The target is a mannose-6-phosphate isomerase-like protein of the cupin superfamily, from Pseudomonadota.

Target sequence: MADRLTPNDWSLREDEFSGRFEGAQIGAEVTVLFVSIDEVGGGPPLHTHPYDEIFIIRSGRGRYTVGDEVIEAGRGDVLRVPAEVPHKFENLGPGPLESVDIHQSPRFIQTDLE

Starting minibinder, 86 residues: MKVEVNKEKGQVIVDLEVPNVKLALGSIATINVLVKVKYKIDEDGEIVLDRRHSAQFPHYSTEVIDAIEERVAEKADEIIEAIKEA

Predicted starting complex, target first:
């Protein structure tokens, strides 16, 4: 039997590309974040996950700090951050940075370092 | 407390002040956050709030999400009354 989630299930507001669902909600082994960062320079602080994360960039441009590397990425790029590697990212602008971030876990687990 | 009720979908967005949130490096802050709380009406006509909630930012850590959910539980009666009055 298929499971179905709609924007009402993962977003604060249905017209915003911002939210998440945990795979455990639908018996899946991945968690997905829907990320839209409007503010230039906005983004999460440095953090880690006990699992791999994949960013699929939908639009905009971002600066991704992954361990000791700094990577600028934009629409269509795919980035992978290995488990336990500290990372952060920020919107470089001028428009919003939007991505689908796949977390290789049925639950969202994040440890902030900043 | 400001609320935005959608009775058709059984949900309310509340603007919450969440005190004593532990941040990285041990600092403690108060944050203001929008939280979507889903609810159901049970067989006796009572409003029952879901335990898990969607919040403004998808990147909130487990500690921050726990604090938000605890705050919603603390404010449950006020939220329920706001739903009734909408």
């Amino acid at each position: 039997m298929a499971d179905r989630l709609t924007p009402n299930d993962w977003s604060l507001r249905e017209d915003e590309f911002s939210g998440r669902f945990e795979g455990a909600q639908i018996g899946a082994e991945v968690t997905v974040l829907f990320v839209s960062i409007d503010e230039v320079g906005g983004g999460p602080p440095l953090h880690t996950h006990p699992y791999d994360e994949i960013f699929i960039i939908r639009s905009g441009r971002g600066r991704y700090t992954v361990g000791d590397e700094v990577i600028e990425a934009g629409r269509g790029d795919v980035l992978r951050v290995p488990a336990e590697v500290p990372h952060k990212f920020e919107n470089l602008g001028p428009g919003p940075l939007e991505s689908v971030d796949i977390h290789q876990s049925p639950r969202f687990i994040q440890t902030d370092l900043e | 407390m400001k609320v935005e009720v959608n009775k058709e979908k059984g949900q309310v967005i509340v603007d919450l002040e969440v005190p004593n949130v532990k941040l990285a490096l041990g600092s403690i802050a108060t944050i203001n956050v929008l939280v979507k709380v889903k609810y159901k009406i049970d067989e006796d006509g009572e409003i029952v709030l879901d335990r898990r909630h969607s919040a403004q930012f998808p990147h909130y850590s487990t500690e921050v999400i726990d604090a938000i959910e605890e705050r919603v539980a603390e404010k449950a009666d006020e939220i329920i009354e706001a739903i009734k009055e909408a």

The site combines the target's N-terminal stretch from Asn8 to Arg20, a hydrophobic patch formed by Leu33, Val35, Pro44 and Phe89, and the C-terminal tail from Phe108 to Glu114. Each candidate is compared with the working design, the best sequence up to that point. All structures and binding effects described here are model predictions, and experiments might show something different.

## Candidate 1: Q11S + T62F

Q11S + T62F comes out far behind the starting design in the prediction. The binder's Gln11 originally hydrogen-bonds to target Asn8, while Thr62, in its first helix, grazes the target's tail. The edited binder cannot be placed reliably on the target. A lost hydrogen bond or a crowding aromatic ring could be responsible, but the pair does not separate them.

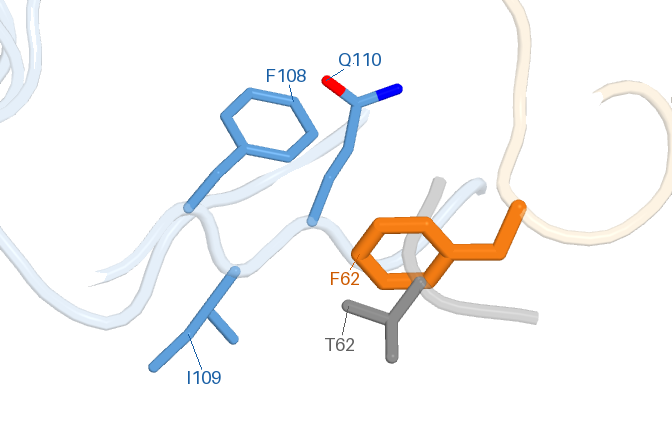
T62F beside target Phe108, Ile109 and Gln110, with the old side chain gray, the new one orange and target residues blue. In every panel, a dashed line is a polar contact in that particular model; the text goes by what most predictions agree on, which may be fewer bonds.

## Candidate 2: R52V + A55P

The predicted effect of R52V + A55P is positive. Arg52, in a binder loop, forms a salt bridge with target Glu22 but also lies near the positive target Arg107. Valine gives up both interactions, and the binder's new Pro55 lightly brushes target Arg20. Relief of repulsion or a stiffer loop may explain the gain, though neither edit is isolated. Both enter the working design.

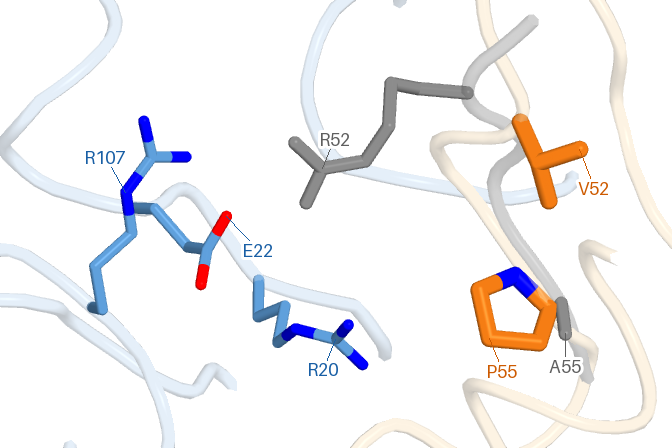
R52V + A55P with target Arg20, Glu22 and Arg107.

## Candidate 3: A24G + H53V

A24G + H53V leaves the prediction about level. In the binder's third strand, Ala24 rests against target Asp112, Leu113 and Glu114, and glycine keeps little of that contact, although binder Leu25 now meets Leu113. Binder Val53 settles against target Asp9, which loses its salt bridge to binder Lys38. Gains and losses may cancel, and neither edit is kept.

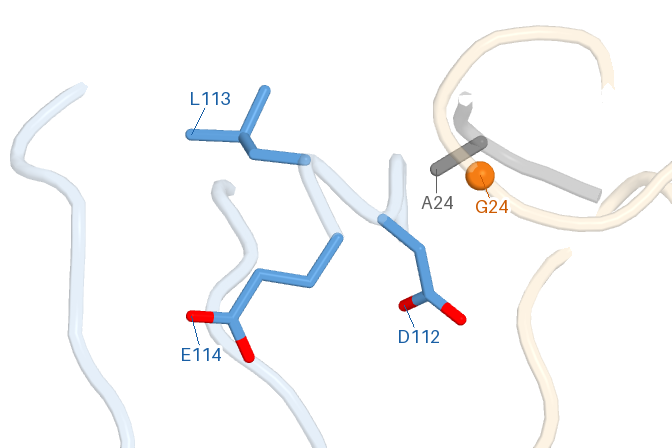
A24G with target Asp112, Leu113 and Glu114.

## Candidate 4: H53E

H53E underperforms badly in silico. The binder's loop residue His53 has no stable target contact, and the variant has no dependable bound arrangement, so contacts do not explain the result. One possibility is that glutamate repels the nearby target Asp9.

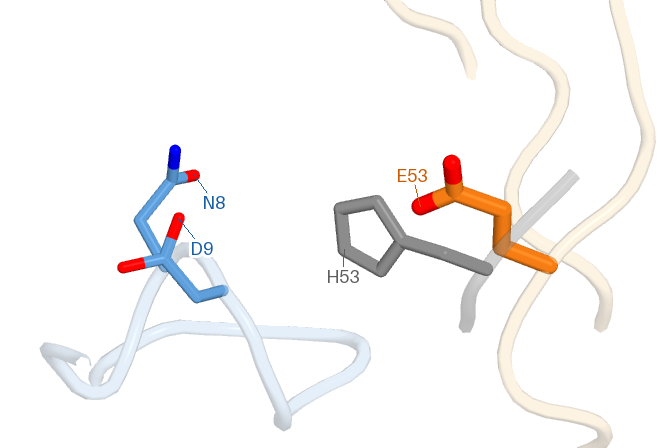
H53E near target Asn8 and Asp9.

## Candidate 5: A24H + P58M

A24H + P58M is expected to reduce affinity sharply. The binder's loop residue Pro58 lies against target Gly19 and Leu33, with a backbone hydrogen bond to Arg20. Methionine removes the ring that restrains this backbone, while histidine adds bulk facing the target's tail. Either could explain why no convincing complex emerges.

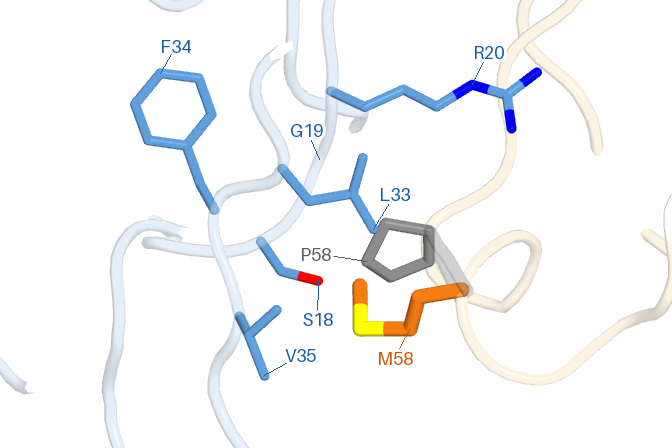
P58M with target Ser18 to Arg20 and Leu33 to Val35.

## Candidate 6: I13V + L34F

With I13V + L34F, the predicted effect is strongly negative. Ile13 and Leu34, on the binder's second and fourth strands, both cover target Leu12, and Ile13 also meets Arg13. Shrinking one and enlarging the other leaves the binding mode uncertain, suggesting that this hydrophobic cluster depends on shape.

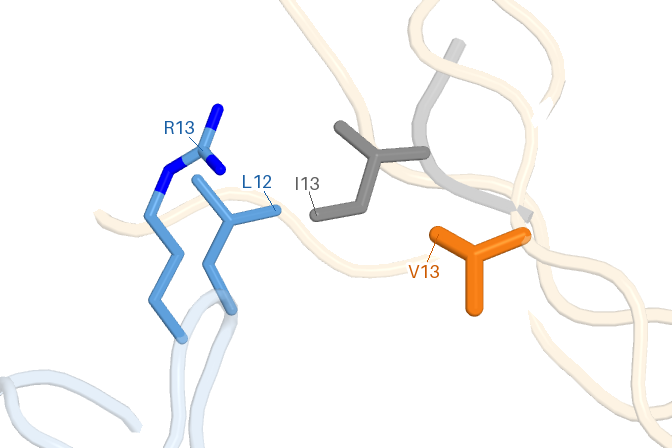
I13V laid onto the earlier design's pose, with target Leu12 and Arg13.

## Candidate 7: T62I

T62I falls far behind in the prediction. In the working design, binder Thr62 hydrogen-bonds to the backbone of target Gln110 through both its own backbone and its side chain. Isoleucine is similarly branched, but it is larger and has no hydroxyl. The variant finds no well-defined position, which suggests that threonine helps anchor the tail.

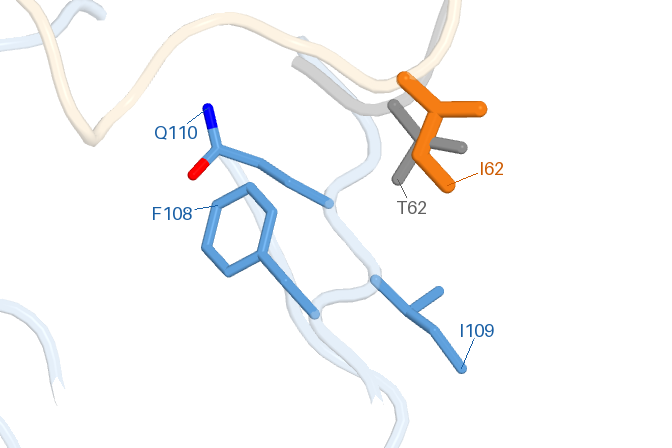
T62I with target Phe108, Ile109 and Gln110.

## Candidate 8: I65V

I65V underperforms the working design in silico. Ile65 extends from the binder's first helix to lie against target Arg20, which valine, one carbon smaller, scarcely reaches. Binder Leu25 also loses contact with target Glu114. The likely cost is reduced packing with nothing to replace it.

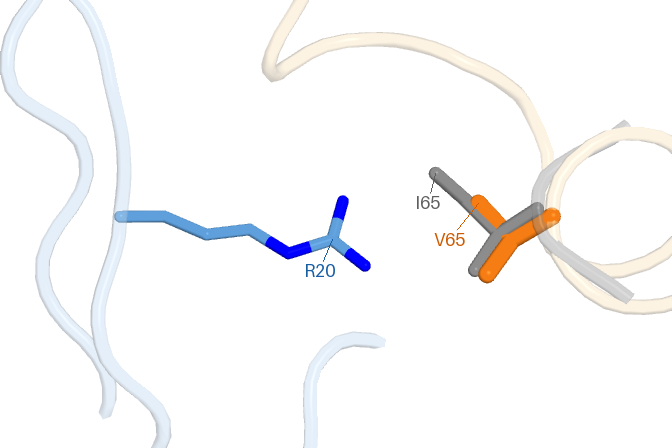
I65V beside target Arg20.

## Candidate 9: E4L

A large loss of affinity is expected from E4L. Glu4, on the binder's first strand, forms a salt bridge with target Arg13. Leucine cannot pair with that charge, and the complex is no longer modelled with confidence, so the bridge probably helps position the binder.

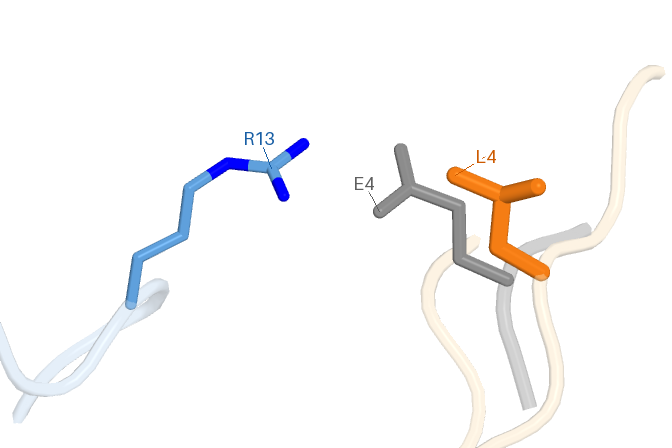
E4L laid onto the earlier design's pose, with target Arg13.

## Candidate 10: A24L

A24L comes out far behind in the prediction. Leucine contacts the same target residues as alanine, Asp112 through Glu114. Elsewhere, binder Ser61 loses its contact with Asp112, while binder Pro58 gains packing against target Arg20. The larger side chain may push the tail out of a favorable position.

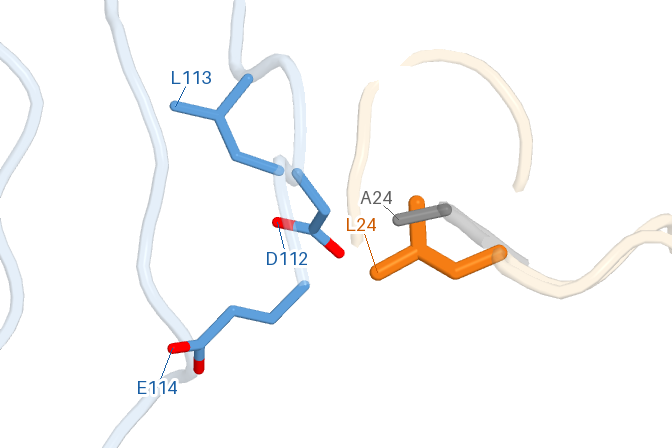
A24L with target Asp112, Leu113 and Glu114.

## Candidate 11: L25I

The predicted effect of L25I is negative. At this binder loop position, both leucine and isoleucine lean on target Glu114. The contacts offer no explanation, although branching closer to the backbone might suit the loop less well.

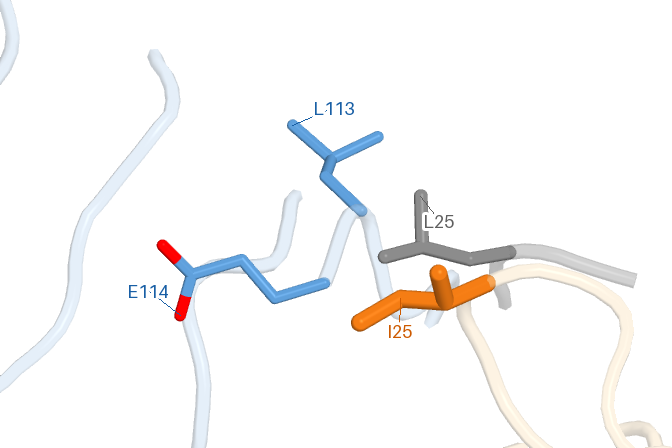
L25I beside target Leu113 and Glu114.

## Candidate 12: A24I + K36S

A24I + K36S underperforms by a wide margin in silico. Lys36, on the binder's fourth strand, hydrogen-bonds to the backbone of target Asn8, Ser11 and Leu12 and lies along Leu12. Serine is probably too short to do the same, and no reliable complex is predicted. However, isoleucine also adds bulk at binder position 24, so the loss cannot be assigned to K36S alone.

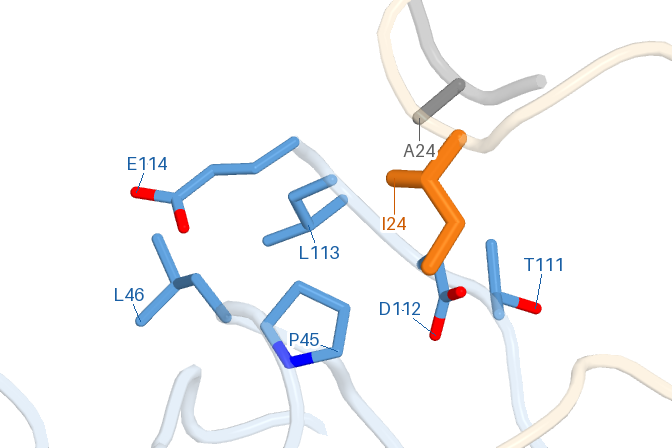
A24I laid onto the earlier design's pose, with target Pro45, Leu46 and Thr111 to Glu114.

## Candidate 13: Q11T

Q11T outperforms the working design in silico. On the binder's second strand, glutamine's hydrogen bond to target Asn8 gives way to a glancing contact, and binder Leu25 loses its contact with target Glu114. These changes do not account for the gain, which may instead reflect threonine's preference for β-strands. Q11T joins R52V + A55P in the working design.

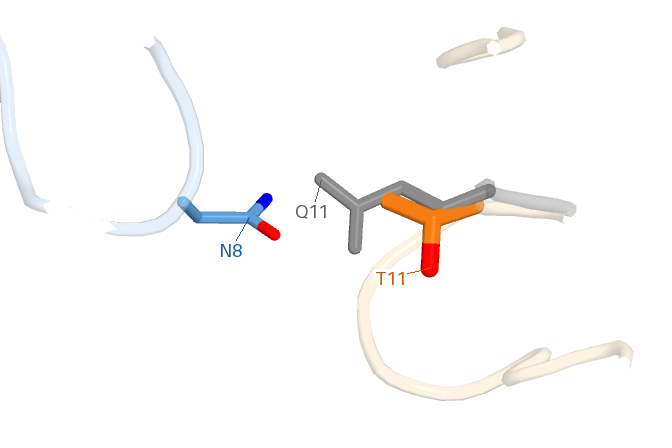
Q11T beside target Asn8.

## Candidate 14: K38H

K38H makes essentially no difference to the prediction. Lys38, on the binder's fourth strand, forms a salt bridge with target Asp9, whereas histidine rests against Asn8 and hydrogen-bonds to its backbone. Binder Ile65 also gains contact with target Phe108. The exchange appears even, and lysine stays.

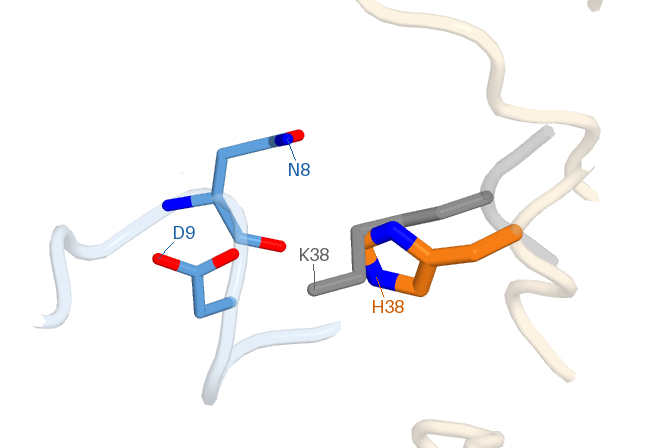
K38H with target Asn8 and Asp9.

## Candidate 15: S27R

S27R is expected to enhance affinity. Ser27, on the binder's fourth strand, makes no lasting target contact, while arginine just reaches target Glu114. Binder Ile65 again gains target Phe108, though that contact accompanies no improvement with K38H. Attraction to the acidic tail is a plausible cause, even without a salt bridge. S27R is carried forward.

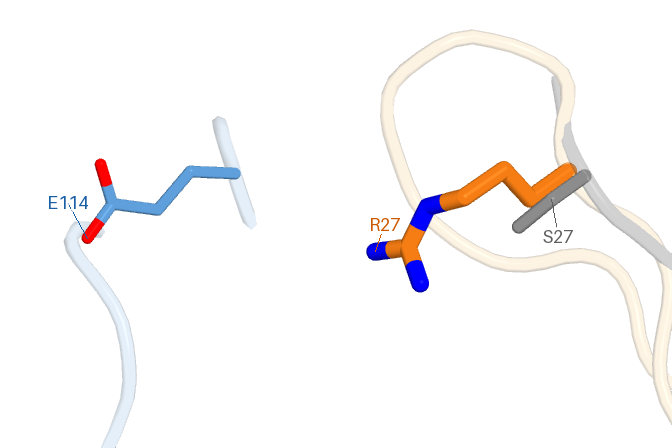
S27R near target Glu114.

## Candidate 16: K9H + I65T

K9H + I65T runs about even with the working design in silico. At binder loop position 9, a salt bridge to target Glu14 becomes a hydrogen bond. At binder position 65, packing against target Arg20 and Phe108 becomes a hydrogen bond to Arg20. Binder Tyr60 gains a backbone hydrogen bond to Arg20, while binder Gln56 leaves target Leu12. The new polar contacts may offset the losses, and neither edit is adopted.

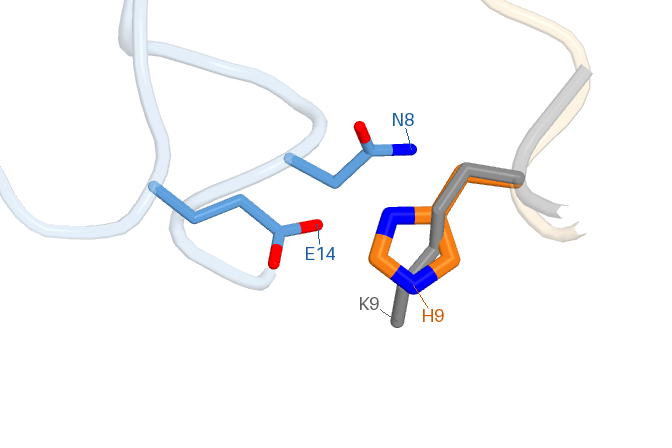
K9H with target Asn8 and Glu14.

## Candidate 17: T62I

T62I, now in a design carrying Q11T + S27R, has a strongly negative predicted effect. Binder Ile62 loses threonine's hydrogen bonds to target Gln110 and makes no stable contact in return. Binder Ser61 and Ile65 also release target Asp112 and Phe108, respectively. New hydrogen bonds from binder Lys36, Gln56 and Tyr60 to the target's N-terminal stretch apparently cannot compensate for a looser tail, and threonine stays.

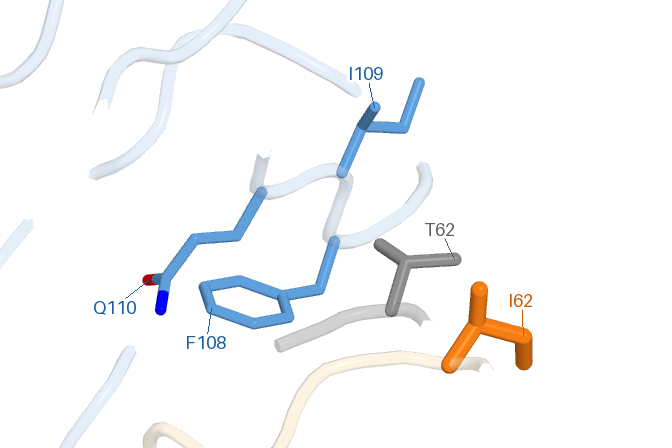
T62I beside target Phe108, Ile109 and Gln110.

## What the target wants from a binder

The best design is candidate 15, which carries Q11T + S27R + R52V + A55P and comes out far ahead of the start in the prediction, with a confidently modelled interface.

Final sequence: MKVEVNKEKGTVIVDLEVPNVKLALGRIATINVLVKVKYKIDEDGEIVLDRVHSPQFPHYSTEVIDAIEERVAEKADEIIEAIKEA

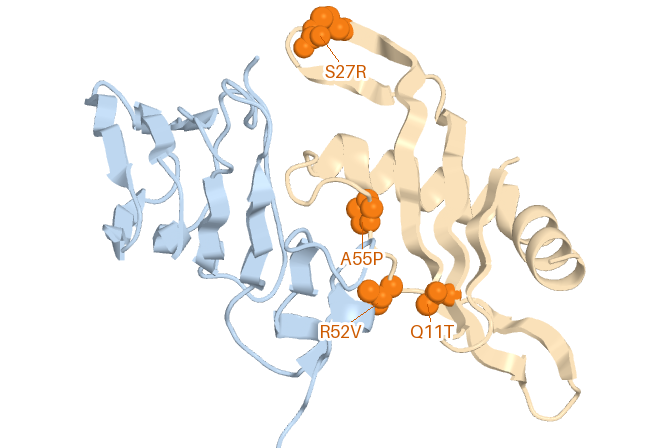
The whole final complex, with the target pale blue, the binder pale orange and side chains that differ from the start as orange spheres.

Along the target's N-terminal stretch, the predictions favor an acidic residue at binder position 4 to pair with target Arg13, and threonine at position 11. Binder Ile13, Leu34 and Lys36 surround target Leu12, with the lysine also bonding to the target backbone, although they are tested only in paired edits. The salt bridges from binder Lys9 and Lys38 appear replaceable by hydrogen bonds. Binder Pro58 and His59 cover the hydrophobic patch with their rings, but Pro58 is never changed alone and His59 is untested.

At the target's tail, the predictions favor a binder with the hydrogen-bonding Thr62, a small residue at 24, leucine at 25 and arginine at 27. Position 65 seems to need a side chain that engages target Arg20, by packing or possibly by hydrogen bonding, and Val52 with Pro55 is preferred in the loop. The predictions argue against bulk at 24, isoleucine at 25, glutamate at 53, valine at 65 and hydrophobic replacements for Glu4 or Thr62.